# Designing an antibody against a Bacteroidota UPF0102 protein

Our target is A4V03_14130, a UPF0102 protein from Bacteroidota. Its site spans helices, strands and loops, and mixes hydrophobic patches with charged side chains, many of them glutamates.

The target sequence: MAEHNDLGKSGENAAVAYLEQKGYLIRDRNWRKGHFELDIVAAKDNELVVVEVKTRSDTLFAAPEDAVDLPKIRRTVRAADAYIKLFQIDNPVRFDIITVVGNDGNFKVEHIEEAFYPPLY

The starting antibody Fv: VH: QVQLVQSGAEVKKPGASVKVSCKASGYDSEGSYINWMRQAPGQGLEWMGWIFFLFDFPKYADKFQGRVTFTLDTSISTAYMELSRLRSDDTAVYYCARQHILRDRALDYWGQGTLVTVSS VL: DVVMTQSPLSLPVTLGQPASISCRSSQSLLLSSGSNSLHWYLQKPGQSPQLLIYKASNRASGVPDRFSGSGSGTDFTLKISRVEAEDVGVYYCMQSKKFPYTFGQGTKLEIK

Backbone model:
Amino acid sequence: MAEHNDLGKSGENAAVAYLEQKGYLIRDRNWRKGHFELDIVAAKDNELVVVEVKTRSDTLFAAPEDAVDLPKIRRTVRAADAYIKLFQIDNPVRFDIITVVGNDGNFKVEHIEEAFYPPLY
Amino acid sequence: QVQLVQSGAEVKKPGASVKVSCKASGYDSEGSYINWMRQAPGQGLEWMGWIFFLFDFPKYADKFQGRVTFTLDTSISTAYMELSRLRSDDTAVYYCARQHILRDRALDYWGQGTLVTVSS
Amino acid sequence: DVVMTQSPLSLPVTLGQPASISCRSSQSLLLSSGSNSLHWYLQKPGQSPQLLIYKASNRASGVPDRFSGSGSGTDFTLKISRVEAEDVGVYYCMQSKKFPYTFGQGTKLEIK
Repeated sequence: MAEHNDLGKSGENAAVAYLEQKGYLIRDRNWRKGHFELDIVAAKDNELVVVEVKTRSDTLFAAPEDAVDLPKIRRTVRAADAYIKLFQIDNPVRFDIITVVGNDGNFKVEHIEEAFYPPLY
Repeated sequence: QVQLVQSGAEVKKPGASVKVSCKASGYDSEGSYINWMRQAPGQGLEWMGWIFFLFDFPKYADKFQGRVTFTLDTSISTAYMELSRLRSDDTAVYYCARQHILRDRALDYWGQGTLVTVSS
Repeated sequence: DVVMTQSPLSLPVTLGQPASISCRSSQSLLLSSGSNSLHWYLQKPGQSPQLLIYKASNRASGVPDRFSGSGSGTDFTLKISRVEAEDVGVYYCMQSKKFPYTFGQGTKLEIK
């Protein structure tokens, strides 16, 4: 058991709880197929919502631009495309980022709706 | 320091095309959109669309679809806006502005503007 | 398109007095996060626009605390508690919830 997974799992639980409180239906968590991975796949208002969760222990003052994991965003887009094809999704697809900062029991959640628009074809 | 520096003023005849550059510096440009706006003399701001550096993926306001093209040269962190089939009412100052994906959908840094004059 | 309507369009103000600018949208700008996708810009004479307020109520970096934003949904207000000479220019609200992004007509603030 790797202890470093506990913070990430706790942050993901906070993001799921936030989304459910806001009326999102959770379709999948930690979806995997081959090398494809998606943190959260949710649905609301006839949209499929792919959510990337970023969990940090603290110190929000670090440069916000440095928090962007661009290779991960590229992988998320590829994984979402595979998900859409596998489950034959014909709804609009939206990409959100949820930032979770803090420790167990004291997470601050920030939700960036439609953080980016990738070319999905 | 985040900076957007635009190319210089241009004078064009009706029917020509113009290409305005916007060079981004002081941050990793791949995590952002460059938005394009214009402002006709004495008038307000009009959004033309954006381009996402990461995917080289443009979106155009319907009004400009078919006349405007956004492109990138990622090796020099530069975005371009090309407007074709110019008319006299395309005379305006053209602005680029940054929209970062981890910020909000606010335009937090603006270029200095590029005056494009279309006259016969 | 979401129509953004500012009031007033011309705002003469005495130095040191408060000023208030209204912005109304034809559709709600409220996101499911509880934030509003509404921003305020100042264009000083001869300059490009600069961000003042983002998400209705957050001051951008370097913006004096005499500037404040408020409102939610369709009705938004920018307030200046004490107008200074450097505040002269045209103020724009902008929505970024729906494409195309749209601006209000602008409010020209002048010292009378």

Every structure and outcome here is computed, and none has been tested experimentally. Numbering is sequential along each chain, rather than by an antibody scheme. Binder residues are marked heavy or light, and all others are the target's.

## Trial 1: heavy F57Y, light S96A

Heavy F57Y with light S96A has essentially no predicted effect. Heavy Phe57 lies against Tyr117, Pro118 and Pro119, while the tyrosine keeps only Tyr117, at no apparent cost. Light position 96 makes no steady contact either way. The start remains the running best.

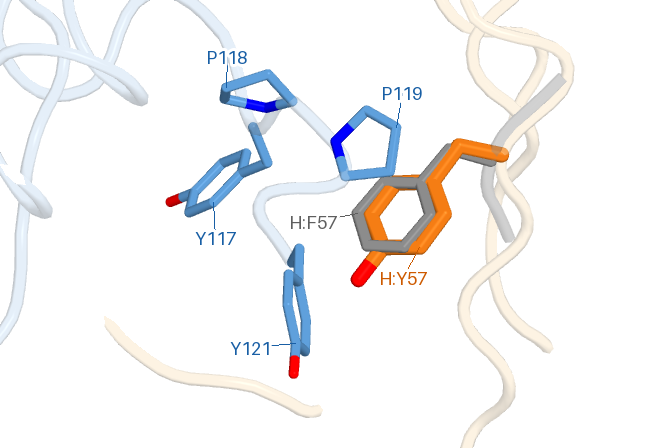
Heavy F57Y, with the old side chain gray, the new one orange, and target Tyr117, Pro118 and Pro119 blue. Here and below, any dashes link polar atoms that lie close in one sampled model; the discussion ignores those that don't recur across predictions.

## Trial 2: heavy F52M, L54R, R98G

Swapped into the running best, heavy F52M, L54R and R98G greatly impair predicted binding. Beforehand, heavy Phe52 meets Phe116, heavy Leu54 nestles among Leu70, Ile73 and Arg74, and heavy Arg98 forms a salt bridge with Glu65. The variant cannot be placed reliably, so we can only infer that losing the bridge, or putting positive charge beside Arg74, hurts.

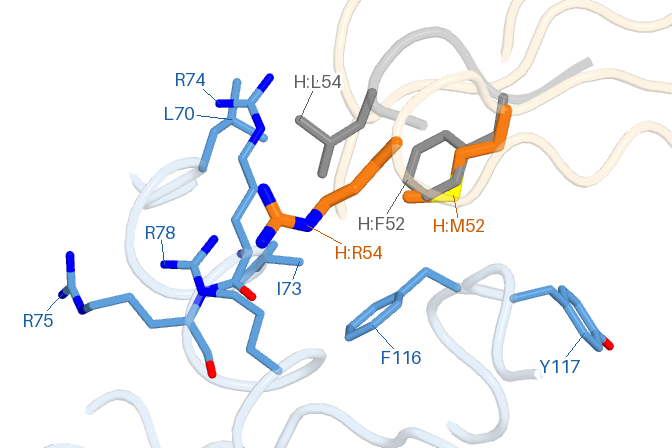
Heavy L54R and F52M, overlaid on the earlier pose, near Leu70, Arg74 and Phe116.

## Trial 3: heavy F57Y, D104H, light S96A

Heavy F57Y and D104H with light S96A improve predicted affinity. Heavy Asp104, in CDR-H3, has no steady partner, whereas histidine hydrogen-bonds to Glu110 and rests against it and Ile112. The other two swaps are neutral together in trial 1, so the gain points to histidine, plausibly because it offers a donor where two acids would repel. We keep all three.

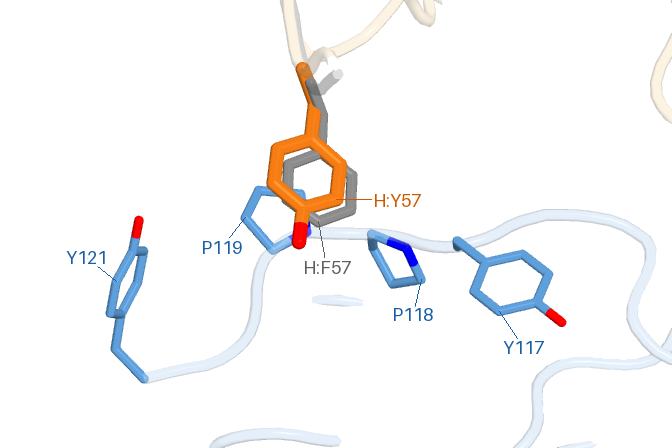
Heavy F57Y beside Tyr117, Pro118 and Pro119.

## Trial 4: heavy E30T, L54V, H100K

With heavy E30T, L54V and H100K, modelled binding strength is far lower than for the running best. There, heavy Glu30 pairs with Arg74, heavy Leu54 sits on the same helix, and heavy His100 touches Glu65. The variant has no dependable placement. The missing charge or shorter valine may matter, but we cannot separate the swaps.

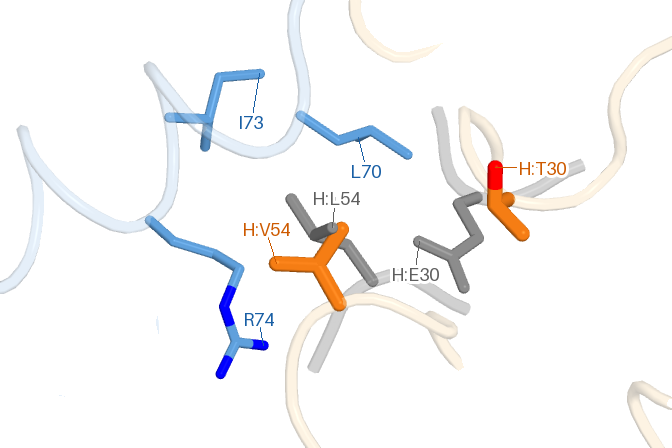
Heavy L54V and E30T near Leu70, Ile73 and Arg74.

## Trial 5: heavy D28M, E30I, light S33R

The variant with heavy D28M, heavy E30I and light S33R loses much of its predicted affinity. In the running best, heavy Asp28 grazes Leu70, heavy Glu30 bridges to Arg74, and light Ser33 hydrogen-bonds with Lys22 and Glu113. The new contacts are too uncertain to read, though isoleucine cannot keep a salt bridge, and arginine may crowd the serine's niche.

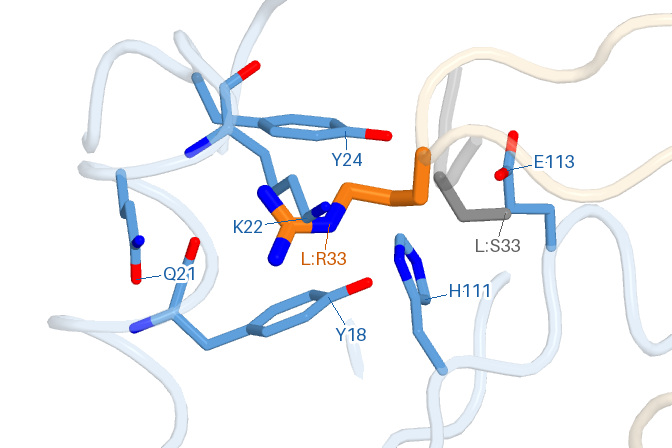
Light S33R, overlaid on the earlier pose, near Lys22, Tyr24 and Glu113.

## Trial 6: heavy D28N, Q99H

Heavy D28N with Q99H is predicted to be favorable. Heavy position 28 only brushes Leu70 before and after, and heavy position 99 has no steady partner. Elsewhere, light Ser32 settles against Tyr24, while heavy His104 and heavy Arg105 lose some contact. None of this clearly explains the gain. Both swaps carry forward.

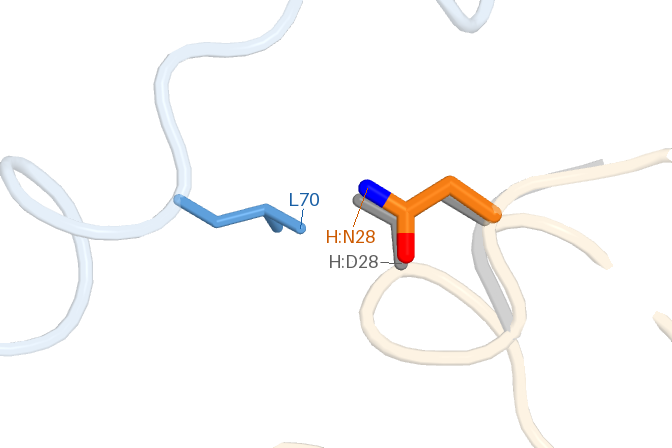
Heavy D28N near Leu70.

## Trial 7: heavy S29V, H104D, light K98H

Introduced into the running best, heavy S29V, heavy H104D and light K98H impair predicted binding. Of these positions, only heavy 104 engages the target. Its histidine bonds to Glu110 and touches Ile112, whereas aspartate brings a negative charge close to Glu110. Repulsion is a plausible contributor, consistent with trial 3.

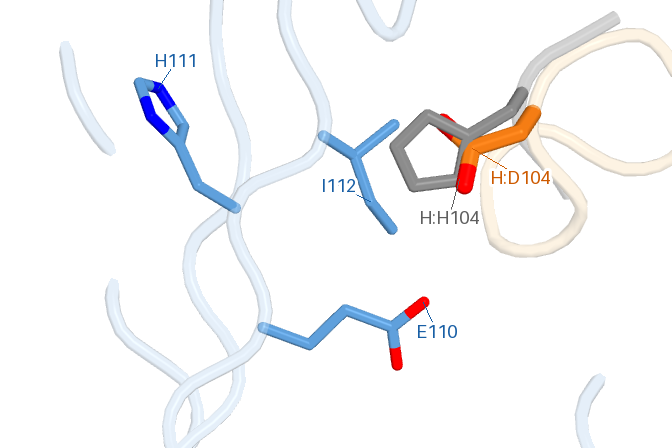
Heavy H104D near Glu110, His111 and Ile112.

## Trial 8: heavy L102F, light L31K

Heavy L102F and light L31K sharply weaken predicted affinity. Heavy Leu102 fits against Pro64, Ile97 and Ile112. Phenylalanine gives up Ile112 and adds Lys54, Ala67 and Val68, while light position 31 stays against Glu113. Notice that wider contact need not help. The ring may suit this patch poorly, though the lysine could also be responsible.

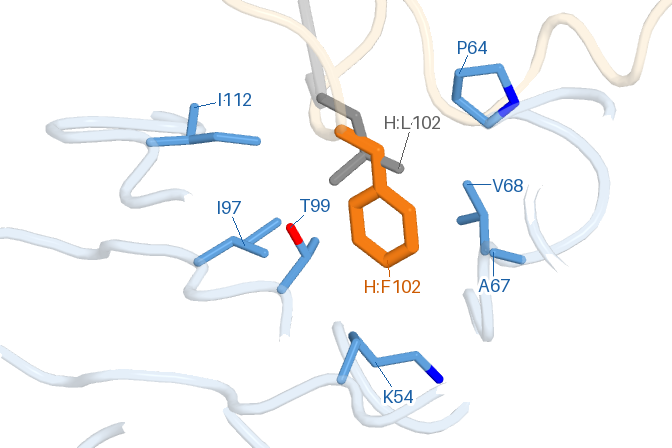
Heavy L102F among Pro64, Val68, Ile97 and Ile112.

## Trial 9: heavy E30T, H104D, light L31R

Computed binding strength with heavy E30T, heavy H104D and light L31R falls far below the running best. Heavy Glu30 by now only skims Leu70 and Arg74, and threonine rests on Leu70. Light Arg31 keeps the Glu113 contact and adds a salt bridge to Glu114. However, heavy Asp104 loses Glu110 and Ile112, and heavy Arg103 loses its bridge to Glu65. Those losses may outweigh the gains.

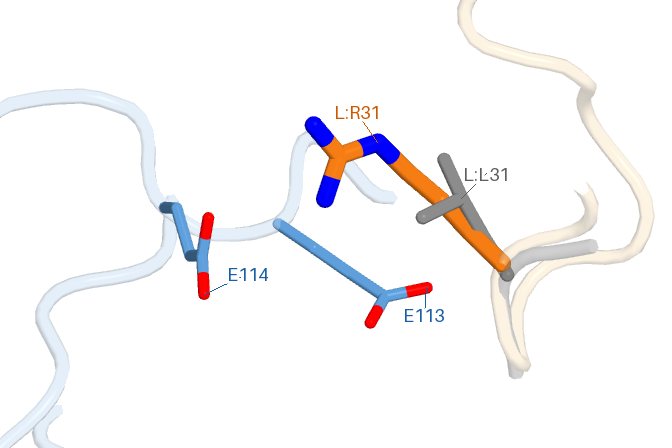
Light L31R beside Glu113 and Glu114.

## Trial 10: heavy F52H, L102F, D108S

The heavy F52H, L102F and D108S variant suffers a large loss of predicted affinity. Heavy Asp108 sits near Glu65, so serine should ease repulsion. But the other swaps alter hydrophobic contacts, those of heavy Phe52 with Phe116 and of heavy Leu102 with Pro64, Ile97 and Ile112. Without a trustworthy structure for the new complex, the cause stays open.

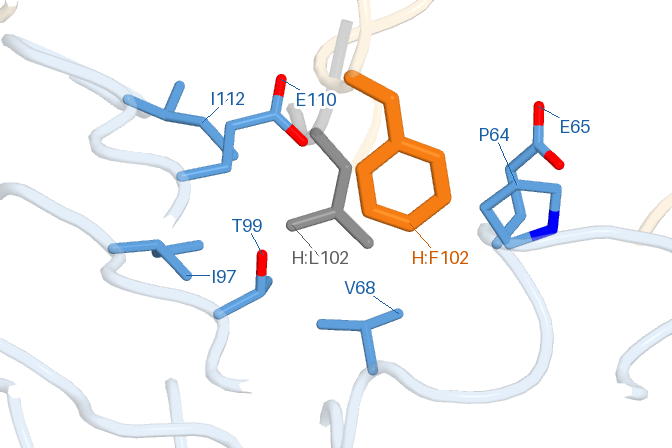
Heavy L102F, overlaid on the earlier pose, near Pro64, Ile97 and Ile112.

## Trial 11: heavy Y57W, H100M, light S33K

Heavy Y57W and H100M with light S33K are predicted to be strongly unfavorable. Before the swaps, heavy Tyr57 covers Pro118 and Pro119, heavy His100 meets Glu65 and Val68, and light Ser33 shares a backbone hydrogen bond with Glu113. Bulkier or longer side chains may not fit, but the variant's position is too uncertain to tell.

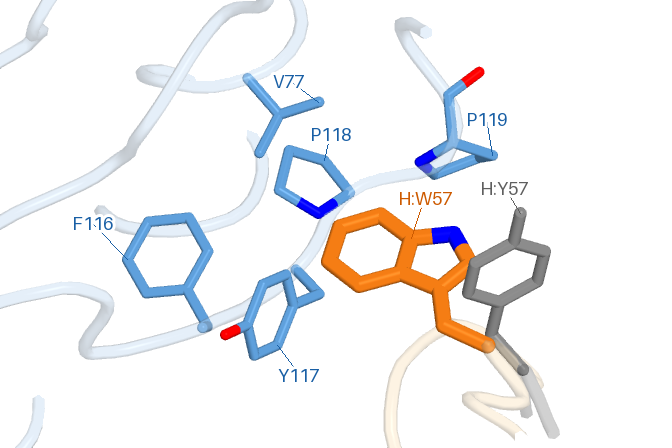
Heavy Y57W near Tyr117, Pro118 and Pro119.

## Trial 12: heavy I34M, light S35D, S37L

Added to the running best, heavy I34M, light S35D and light S37L boost predicted binding. None of the old residues steadily touches the target. Afterward, light Asp35 just reaches His111, and heavy His104 again lies against Glu110. The benefit may be indirect, through support of the loops, but the contacts leave it largely unexplained. We keep all three.

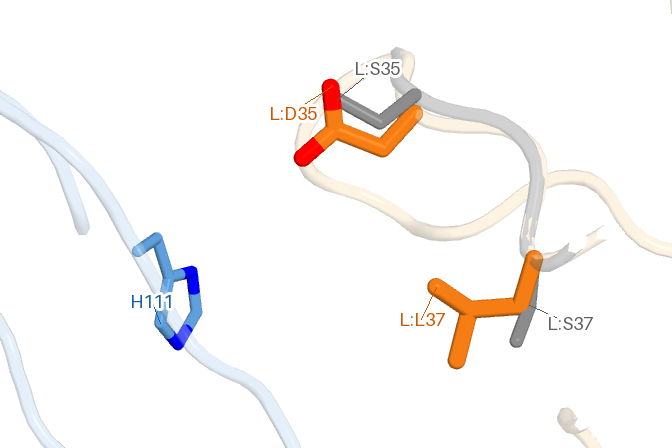
Light S35D and S37L, shown with His111.

## Trial 13: heavy E30L, M34I, H104G

Heavy E30L, M34I and H104G greatly weaken expected affinity. Heavy position 30 keeps only its faint contact with Leu70, and heavy position 34 still has no steady partner. Glycine removes the histidine's hold on Glu110 and Ile112, a likely contributor that would mean simply avoiding an acid here is not enough.

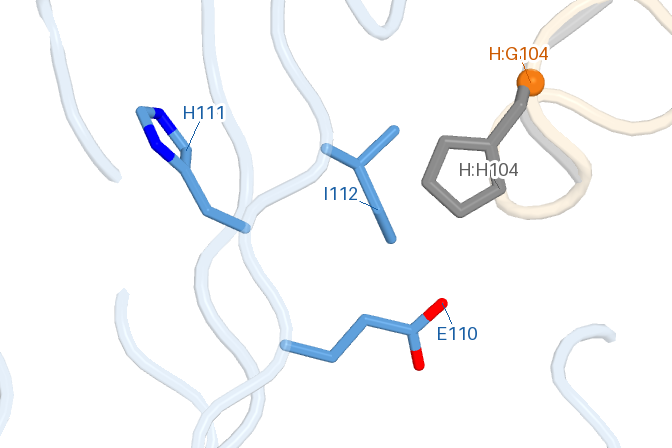
Heavy H104G near Glu110, His111 and Ile112.

## Trial 14: heavy Y57I, R98Y, L102V

With heavy Y57I, R98Y and L102V, predicted binding strength is lower than for the running best. Heavy Ile57 keeps Pro119 but loses Tyr117 and Pro118. Heavy Tyr98 forfeits the salt bridge to Glu65. Heavy Val102 keeps Pro64 but trades Val68 and Ile97 for Glu65, a poorer partner for a nonpolar side chain. Any of these could contribute, and the running best stands.

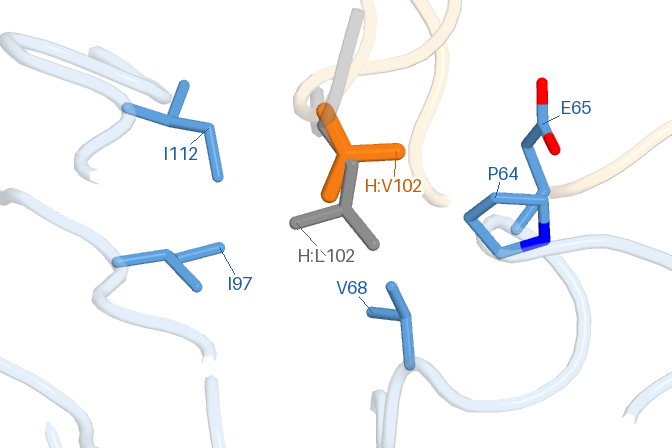
Heavy L102V near Pro64, Glu65, Val68 and Ile97.

## What this target wants

The overall best comes from trial 12 and is predicted to be far better than the start. It carries heavy D28N, I34M, F57Y, Q99H and D104H, with light S35D, S37L and S96A.

Its sequence: VH: QVQLVQSGAEVKKPGASVKVSCKASGYNSEGSYMNWMRQAPGQGLEWMGWIFFLFDYPKYADKFQGRVTFTLDTSISTAYMELSRLRSDDTAVYYCARHHILRHRALDYWGQGTLVTVSS VL: DVVMTQSPLSLPVTLGQPASISCRSSQSLLLSSGDNLLHWYLQKPGQSPQLLIYKASNRASGVPDRFSGSGSGTDFTLKISRVEAEDVGVYYCMQAKKFPYTFGQGTKLEIK

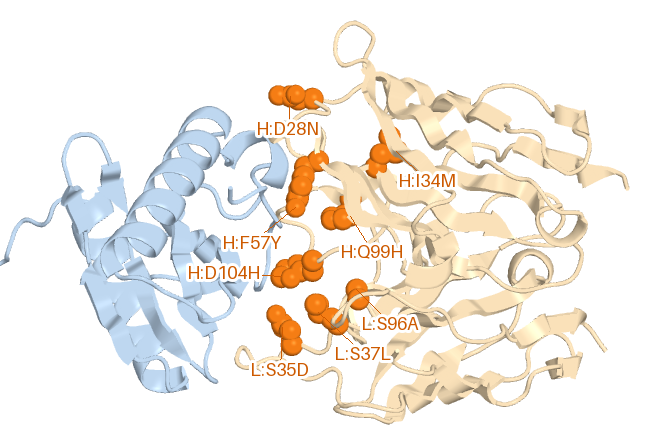
The final complex, with the target pale blue, the binder pale orange, and side chains that differ from the start as orange spheres.

The predictions favor an interface carried mainly by the heavy chain. Aromatic rings at heavy 33, 50, 52, 55 and 57 cover the loop from Phe116 to Pro119, with phenylalanine or tyrosine serving at heavy 57. Aliphatic side chains suit heavy 54, against the helix bearing Ile73, and heavy 101 and 102, around Ile97.

For the target's glutamates, they favor donors and positive charges: heavy Arg98 at Glu65, heavy His104 and light Lys55 at Glu110, and light Ser32 and light Ser33 at Glu113. Heavy His104 has the clearest individual support.

They argue against aspartate or glycine at heavy 104. More tentatively, because the swaps come in groups, they disfavor resizing heavy Leu102, putting long basic side chains at light 31 or 33, and replacing the residues at heavy 30, 52, 54, 98 or 100.